Design review: a minibinder for an Enterobacterales fimbrial protein

A phenylalanine in the last strand of the target, a fimbrial protein from Enterobacterales, meets the starting 63-residue minibinder in two ways. Its backbone pairs with the binder's fourth strand, while its ring lies against nonpolar binder side chains. All structures here are computed, and every verdict on binding is a prediction, not a measurement.

Target sequence: MRGSIIETPCAIDTQSCDQTVDMTSTPTGMIARDGKGAGRTFSIRLVNCHLAHLEAGIMDWRYFRATFDGLNDNGLFSLNGNARGVALELTDSHGNIARPGEPLLPGELKNGNLRLDYTLRLVGNNQILRAGDFHTTLSFRLDYD

Starting binder: DYSKLLGVPYEIKKEPDGWFLLLARDDVKGKIEGYIVLIYAKSKEEAEKKFEEILKEIEEALQ

Modelled complex:
Amino acid sequence: MRGSIIETPCAIDTQSCDQTVDMTSTPTGMIARDGKGAGRTFSIRLVNCHLAHLEAGIMDWRYFRATFDGLNDNGLFSLNGNARGVALELTDSHGNIARPGEPLLPGELKNGNLRLDYTLRLVGNNQILRAGDFHTTLSFRLDYD
Amino acid sequence: DYSKLLGVPYEIKKEPDGWFLLLARDDVKGKIEGYIVLIYAKSKEEAEKKFEEILKEIEEALQ
């Protein structure tokens, strides 16, 4: 066959790529006072999920696993730029902390639509806090099982 | 090609002190992959400049 069809249980909703996360409350004063900045949530939305395989006799998809990767700061994500004394914490909807390059615990797939909610938060890393510009890029991958 | 990678809609939105972008696509192997870009900069212009630099880095990583 000249082409092949790659079977997947879900598609990503294109609206997942147009999300705004308000990072306005990330001042050093909050982190110094509370140890953490305010959490900000974002979602990865899966649509048209169908757990049955096209080929008969193959077990249905049941699980997904998200892996987030980036620069490591003692098990959290490091930042680039001029800010100091902070790291980026990412948690799933069950409170599990994503570690750079480590798969999170599996979540259950379901037919139809599925929203994966995550929270980003700046946290103190026990070093002296310094305000400044920053940026970071995390990669992620969703695997199905 | 950046346009194929970015065929999924995206927007840089200015917030008082930060910007967020989620890029995602279906992998050619049927898995979903993407990037989360966070930028905290003094102005929209500085954020957009940094974002363009980050996009170039992502493109290089995918090649």

That residue is target Phe140, and the pairing runs from target Phe134 to Leu142. Each candidate is compared with the baseline, the best design so far, and its mutations carry forward only where stated.

1. I36R comes out far behind in the prediction. Binder Ile36 sits against target Phe42, Phe68 and Phe140, with a backbone hydrogen bond to target Leu138. The arginine version cannot be placed reliably, probably because a charge is costly to bury among aromatic rings.

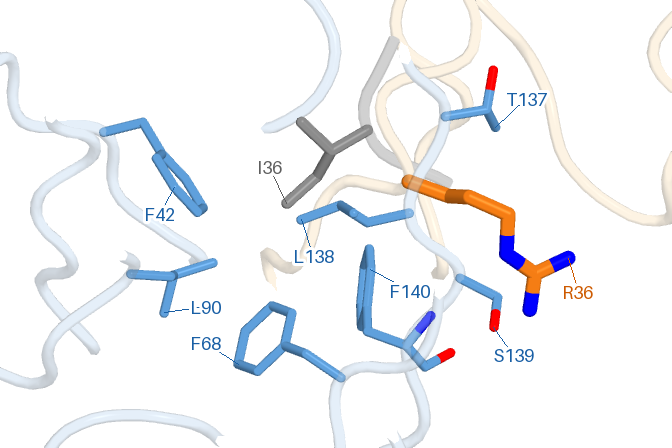
I36R laid onto the baseline pose near target Phe42, Phe68 and Phe140, with the old side chain gray, the new one orange and target residues blue. Each close-up shows one of several predicted models, with close polar atoms joined by dashes; the description keeps to bonds found in a majority of the models.

2. P9L/G30L has a large negative predicted effect. Binder Pro9 only grazes target Asp18, as binder Gly30 does target Ile6 and Thr8, yet no dependable complex emerges. Proline and glycine have unusual backbone preferences, so either replacement may disturb the binder's shape.

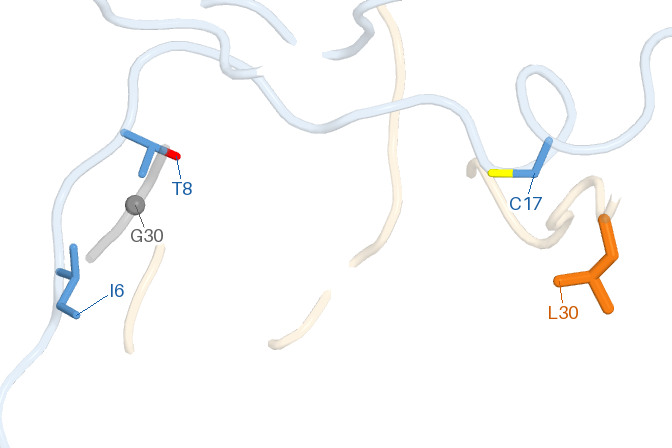
G30L laid onto the baseline pose near target Ile6, Thr8 and Cys17.

3. I32D comes out ahead in the prediction and becomes the baseline. This binder loop position gives up target Ile12 but keeps its packing and backbone hydrogen bond with target Leu142. The pose shifts: binder Glu15 gains a salt bridge to target Arg40 and binder Glu11 reaches target Cys17, while contacts with target Thr20, Val21 and Thr24 are lost. The gain may owe more to this repositioning than to the aspartate's own contacts.

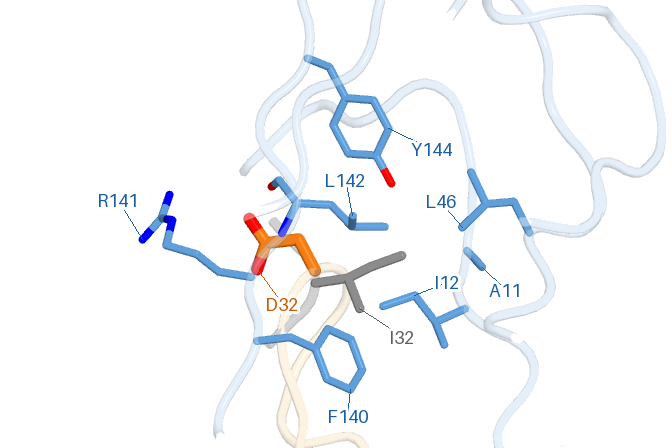
I32D beside target Ile12, Arg141, Leu142 and Tyr144.

4. Y10M/D32V/G34Q/I36F falls far behind in the prediction. Binder Tyr10 only brushes target Cys17, but binder Asp32, Gly34 and Ile36 make backbone hydrogen bonds to target Leu142, Phe140 and Leu138, respectively. The candidate has no reliable placement. Added bulk may crowd the paired strands, though no single mutation can be blamed.

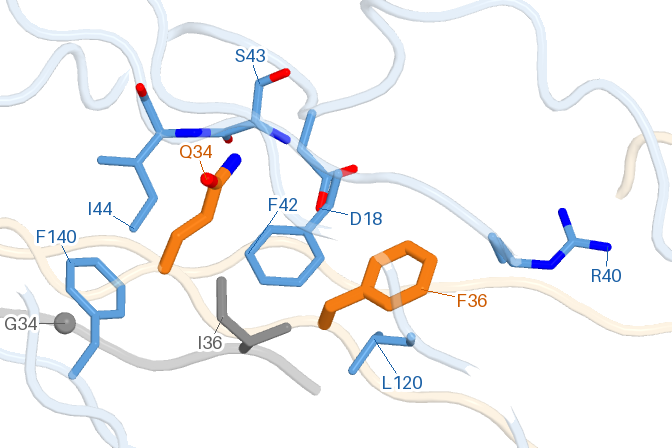
I36F and G34Q laid onto the baseline pose near target Phe42, Leu120 and Phe140.

5. For I39Y, the predicted effect is strongly negative. Ile39, in the binder's fourth strand, rests on target His135. With tyrosine the binding position becomes uncertain, suggesting that the ring fits poorly here.

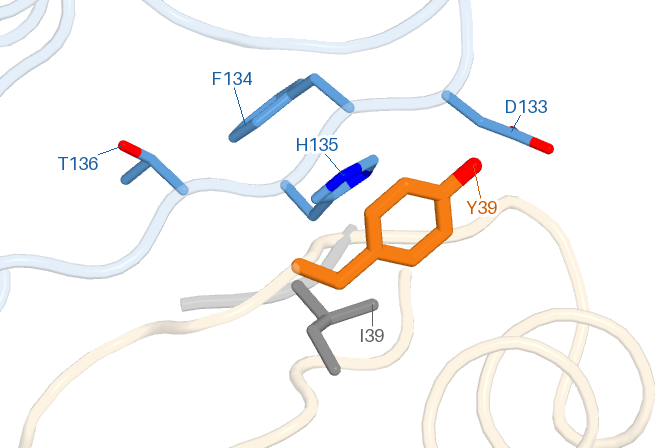
I39Y laid onto the baseline pose near target Phe134, His135 and Thr136.

6. P16Y comes out behind in the prediction. Binder Pro16 skims target Thr26 from a loop, and tyrosine finds no lasting partner. The binder shifts, reaching target Val21 and Tyr144 but losing its salt bridge to target Arg40 and a contact with target Cys17. Proline may help hold this loop in place.

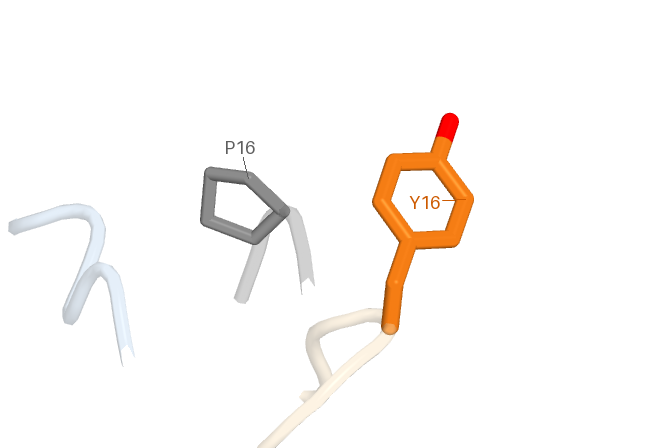
P16Y with the old binder laid onto the new pose and no target residue close enough to draw.

7. G34W/I36V lands far behind in the prediction. Binder Trp34 adds packing against target Ile12, Thr14 and Phe140, while binder Val36 keeps target Phe42 but loses Phe140. Both retain their backbone hydrogen bonds, but the pose moves and binder Asp32 loses its bond to target Leu142. The tryptophan may pry that end apart, although the shorter valine could also be responsible.

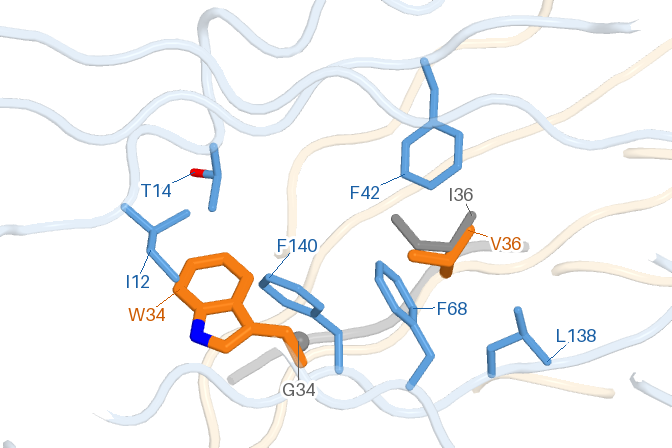
G34W and I36V among target Ile12, Thr14, Phe42 and Phe140.

8. The predicted effect of I39T is large and negative. Threonine keeps isoleucine's branching but is smaller and polar, and no convincing complex results. Since tyrosine also fares badly, the contact with target His135 seems to suit a medium-sized aliphatic side chain.

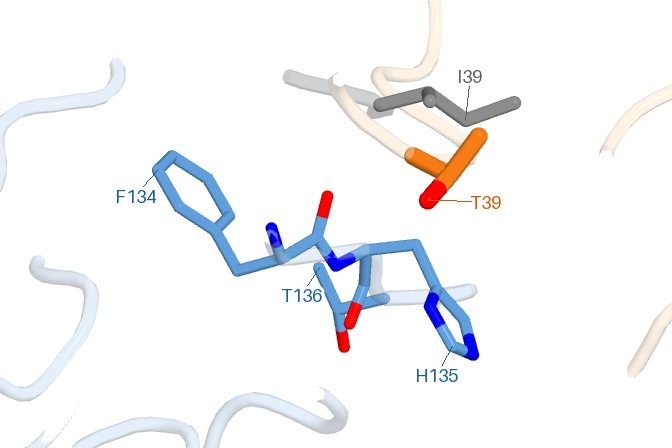
I39T laid onto the baseline pose near target Phe134, His135 and Thr136.

9. R25K comes out far behind in the prediction. Arg25, in the binder's third strand, has only a glancing contact with target Asp18, and lysine preserves the charge. The contacts do not explain why the pose becomes unreliable.

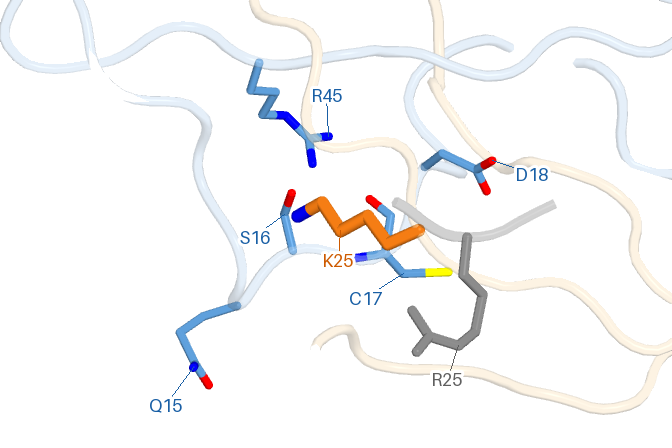
R25K laid onto the baseline pose near target Cys17, Asp18 and Arg45.

10. P16E/D27E/D32I/E46K has a negative predicted effect. Binder Ile32 regains target Ile12, and binder position 46 no longer puts a like charge near target Asp133, but binder Glu16, Glu27 and Lys46 make no persistent contacts. The shifted pose loses the salt bridge to target Arg40 and the packing of binder Ile39 on target His135. This partly reverses candidate 3, though the return to isoleucine is not isolated.

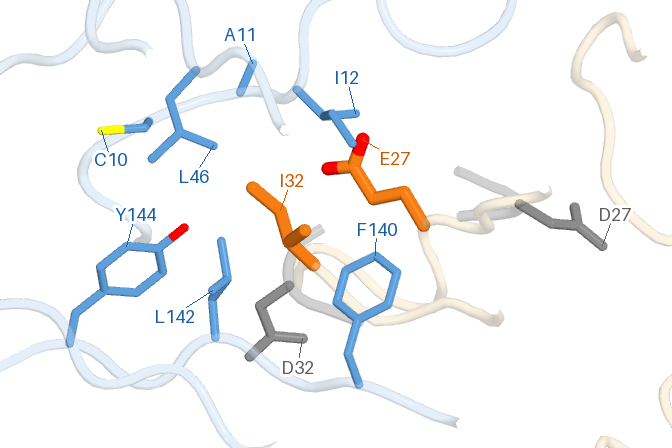
D32I and D27E near target Ile12, Phe140 and Leu142.

11. With E11Q/L21I, the design drops far behind in the prediction. Binder Glu11 lies against target Cys17, while binder Leu21 has no regular partner on the target. The candidate cannot be positioned with confidence, and these contacts do not reveal which strand mutation matters.

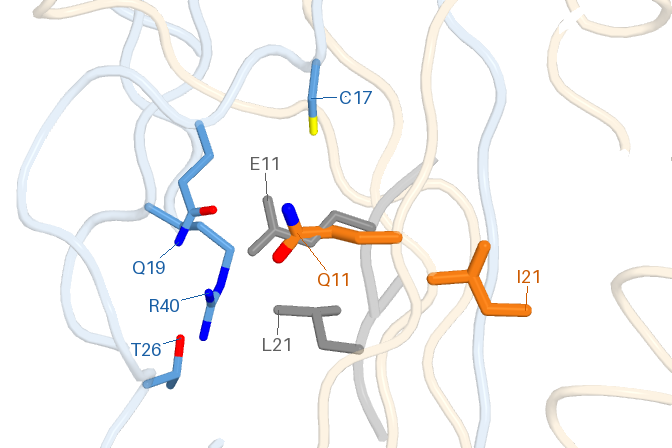
E11Q and L21I laid onto the baseline pose near target Cys17, Gln19 and Arg40.

12. L38Q/K42Y has a strongly negative predicted effect. Binder Leu38 nestles against target Leu88, Phe134 and Thr136, whereas binder Lys42 hardly reaches target Asp133. No trustworthy pose remains. A polar amide in a largely nonpolar pocket is the likelier cause, but the mutations are not tested separately.

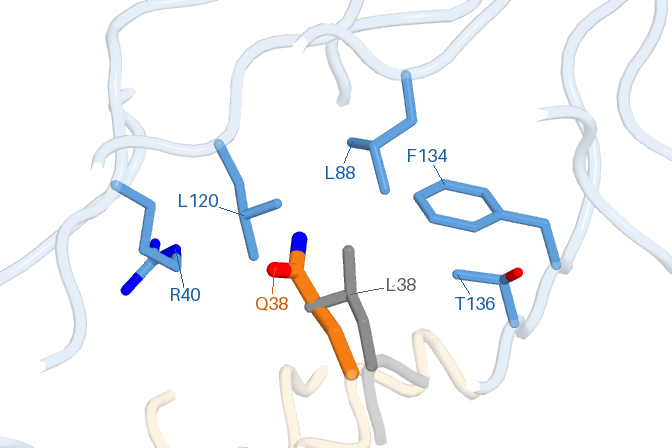
L38Q laid onto the baseline pose near target Leu88, Leu120 and Phe134.

13. D27P/K50I has a positive predicted effect, and both mutations join the baseline. Binder Asp27 has no stable contact, whereas proline fits against target Ile12 and Thr14. In the binder's helix, Ile50 keeps lysine's contact with target His135. Elsewhere, binder Trp19 gains target Asp133 and binder Glu11 trades target Cys17 for Met23. Either replacement of a charge with a nonpolar surface could account for the gain.

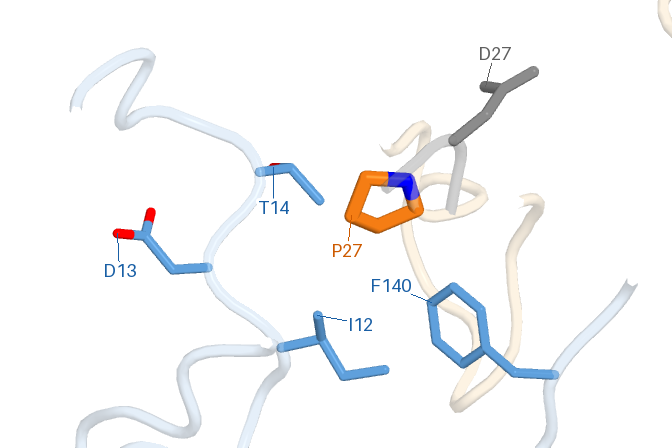
D27P beside target Ile12, Asp13 and Thr14.

14. P9D comes out about level in the prediction and is not kept. Binder Pro9 now leans on target Cys17, while aspartate hydrogen-bonds to target Ser16 instead. Lost contacts with target Met23, and binder Lys13 approaching the like charge of target Arg40, may cancel any benefit.

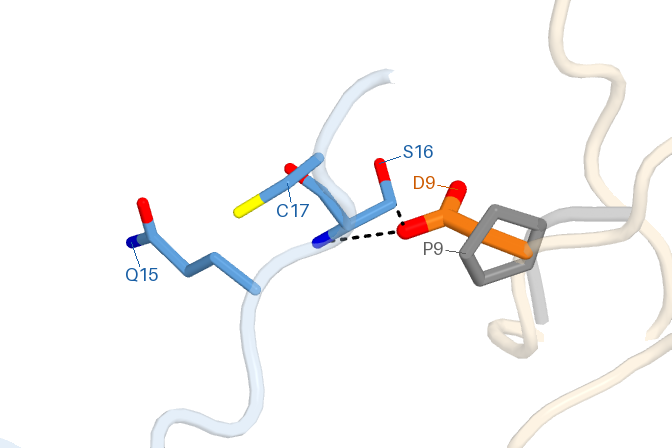
P9D beside target Gln15, Ser16 and Cys17.

15. Y2M/K13E/L38F/A41T moves ahead in the prediction and becomes the baseline. Binder Phe38 keeps target Leu88 and Phe134 and adds target Thr28 and Leu120, while binder Glu15 gains hydrogen bonding to target Thr28. Binder Met2 retains only target Cys17, losing tyrosine's hydrogen bonds; binder Glu13 loses lysine's bond to target Met23; and binder position 41 stays marginal. Better filling of the pocket around binder position 38 is a plausible but unproven explanation.

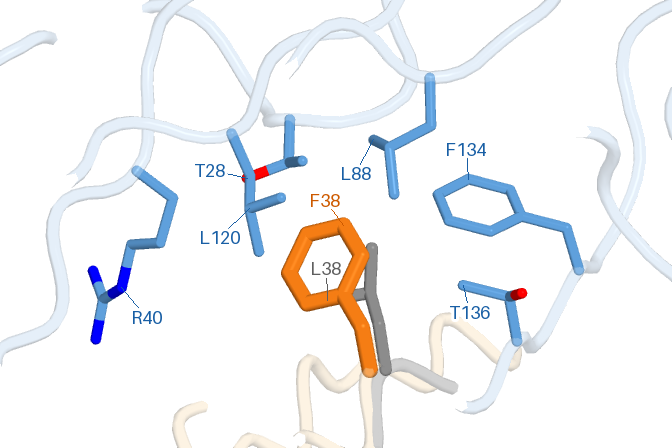
L38F among target Thr28, Leu88, Leu120 and Phe134.

16. For M2L/P16V, the predicted effect is large and negative. Binder Met2 touches target Cys17, and binder Pro16 now rests on target Ser25 and Pro27. Neither replacement holds a contact, and the shifted pose breaks the bonding between binder Glu15 and target Thr28. This again fits a loop-shaping role for proline, though M2L may contribute.

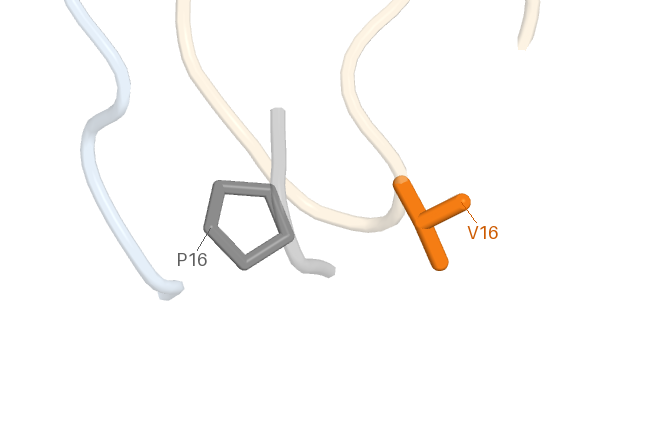
P16V with the old binder laid onto the new pose and no target residue close enough to draw.

17. R25I is roughly neutral in the prediction, so the baseline stands. Binder Arg25 by now forms a salt bridge with target Asp18 and a hydrogen bond to the backbone of target Ser43. Isoleucine gives these up, keeps target Phe42 and adds target Gln19 and Phe140. Packing may offset the lost polar bonds, and the lysine result on an earlier baseline remains unexplained.

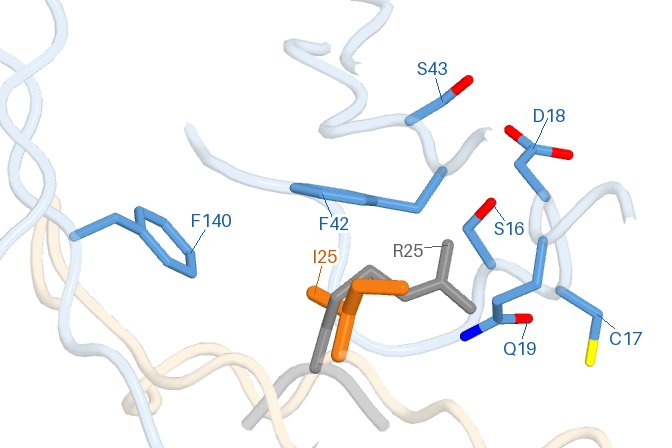
R25I near target Asp18, Gln19, Phe42 and Phe140.

The best design is candidate 15, which carries Y2M/K13E/D27P/I32D/L38F/A41T/K50I and comes out far ahead of the start in the prediction, with a confidently modelled interface.

Final binder: DMSKLLGVPYEIEKEPDGWFLLLARDPVKGKDEGYIVFIYTKSKEEAEKIFEEILKEIEEALQ

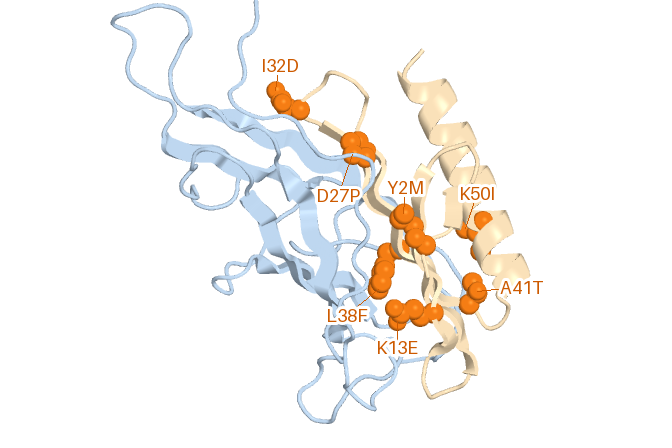
The final complex, with the target pale blue, the binder pale orange and side chains that differ from the start as orange spheres.

The predictions favor a binder strand paired along target Phe134 to Leu142, with nonpolar side chains filling the surface beside it. That means binder Ile36 against target Phe42 and Phe140, a large hydrophobe such as binder Phe38 against target Leu88 and Leu120, and binder Ile39 on target His135. Around this core, they favor Asp32 in the binder's loop, proline at binder position 16 and, less certainly, binder Gly34, Pro27 and Ile50. Binder position 25 accepts arginine or isoleucine in the final design. The predictions argue against arginine at binder position 36 and tyrosine or threonine at 39 and, from combined mutations only, against bulk at 34 or a polar side chain at 38.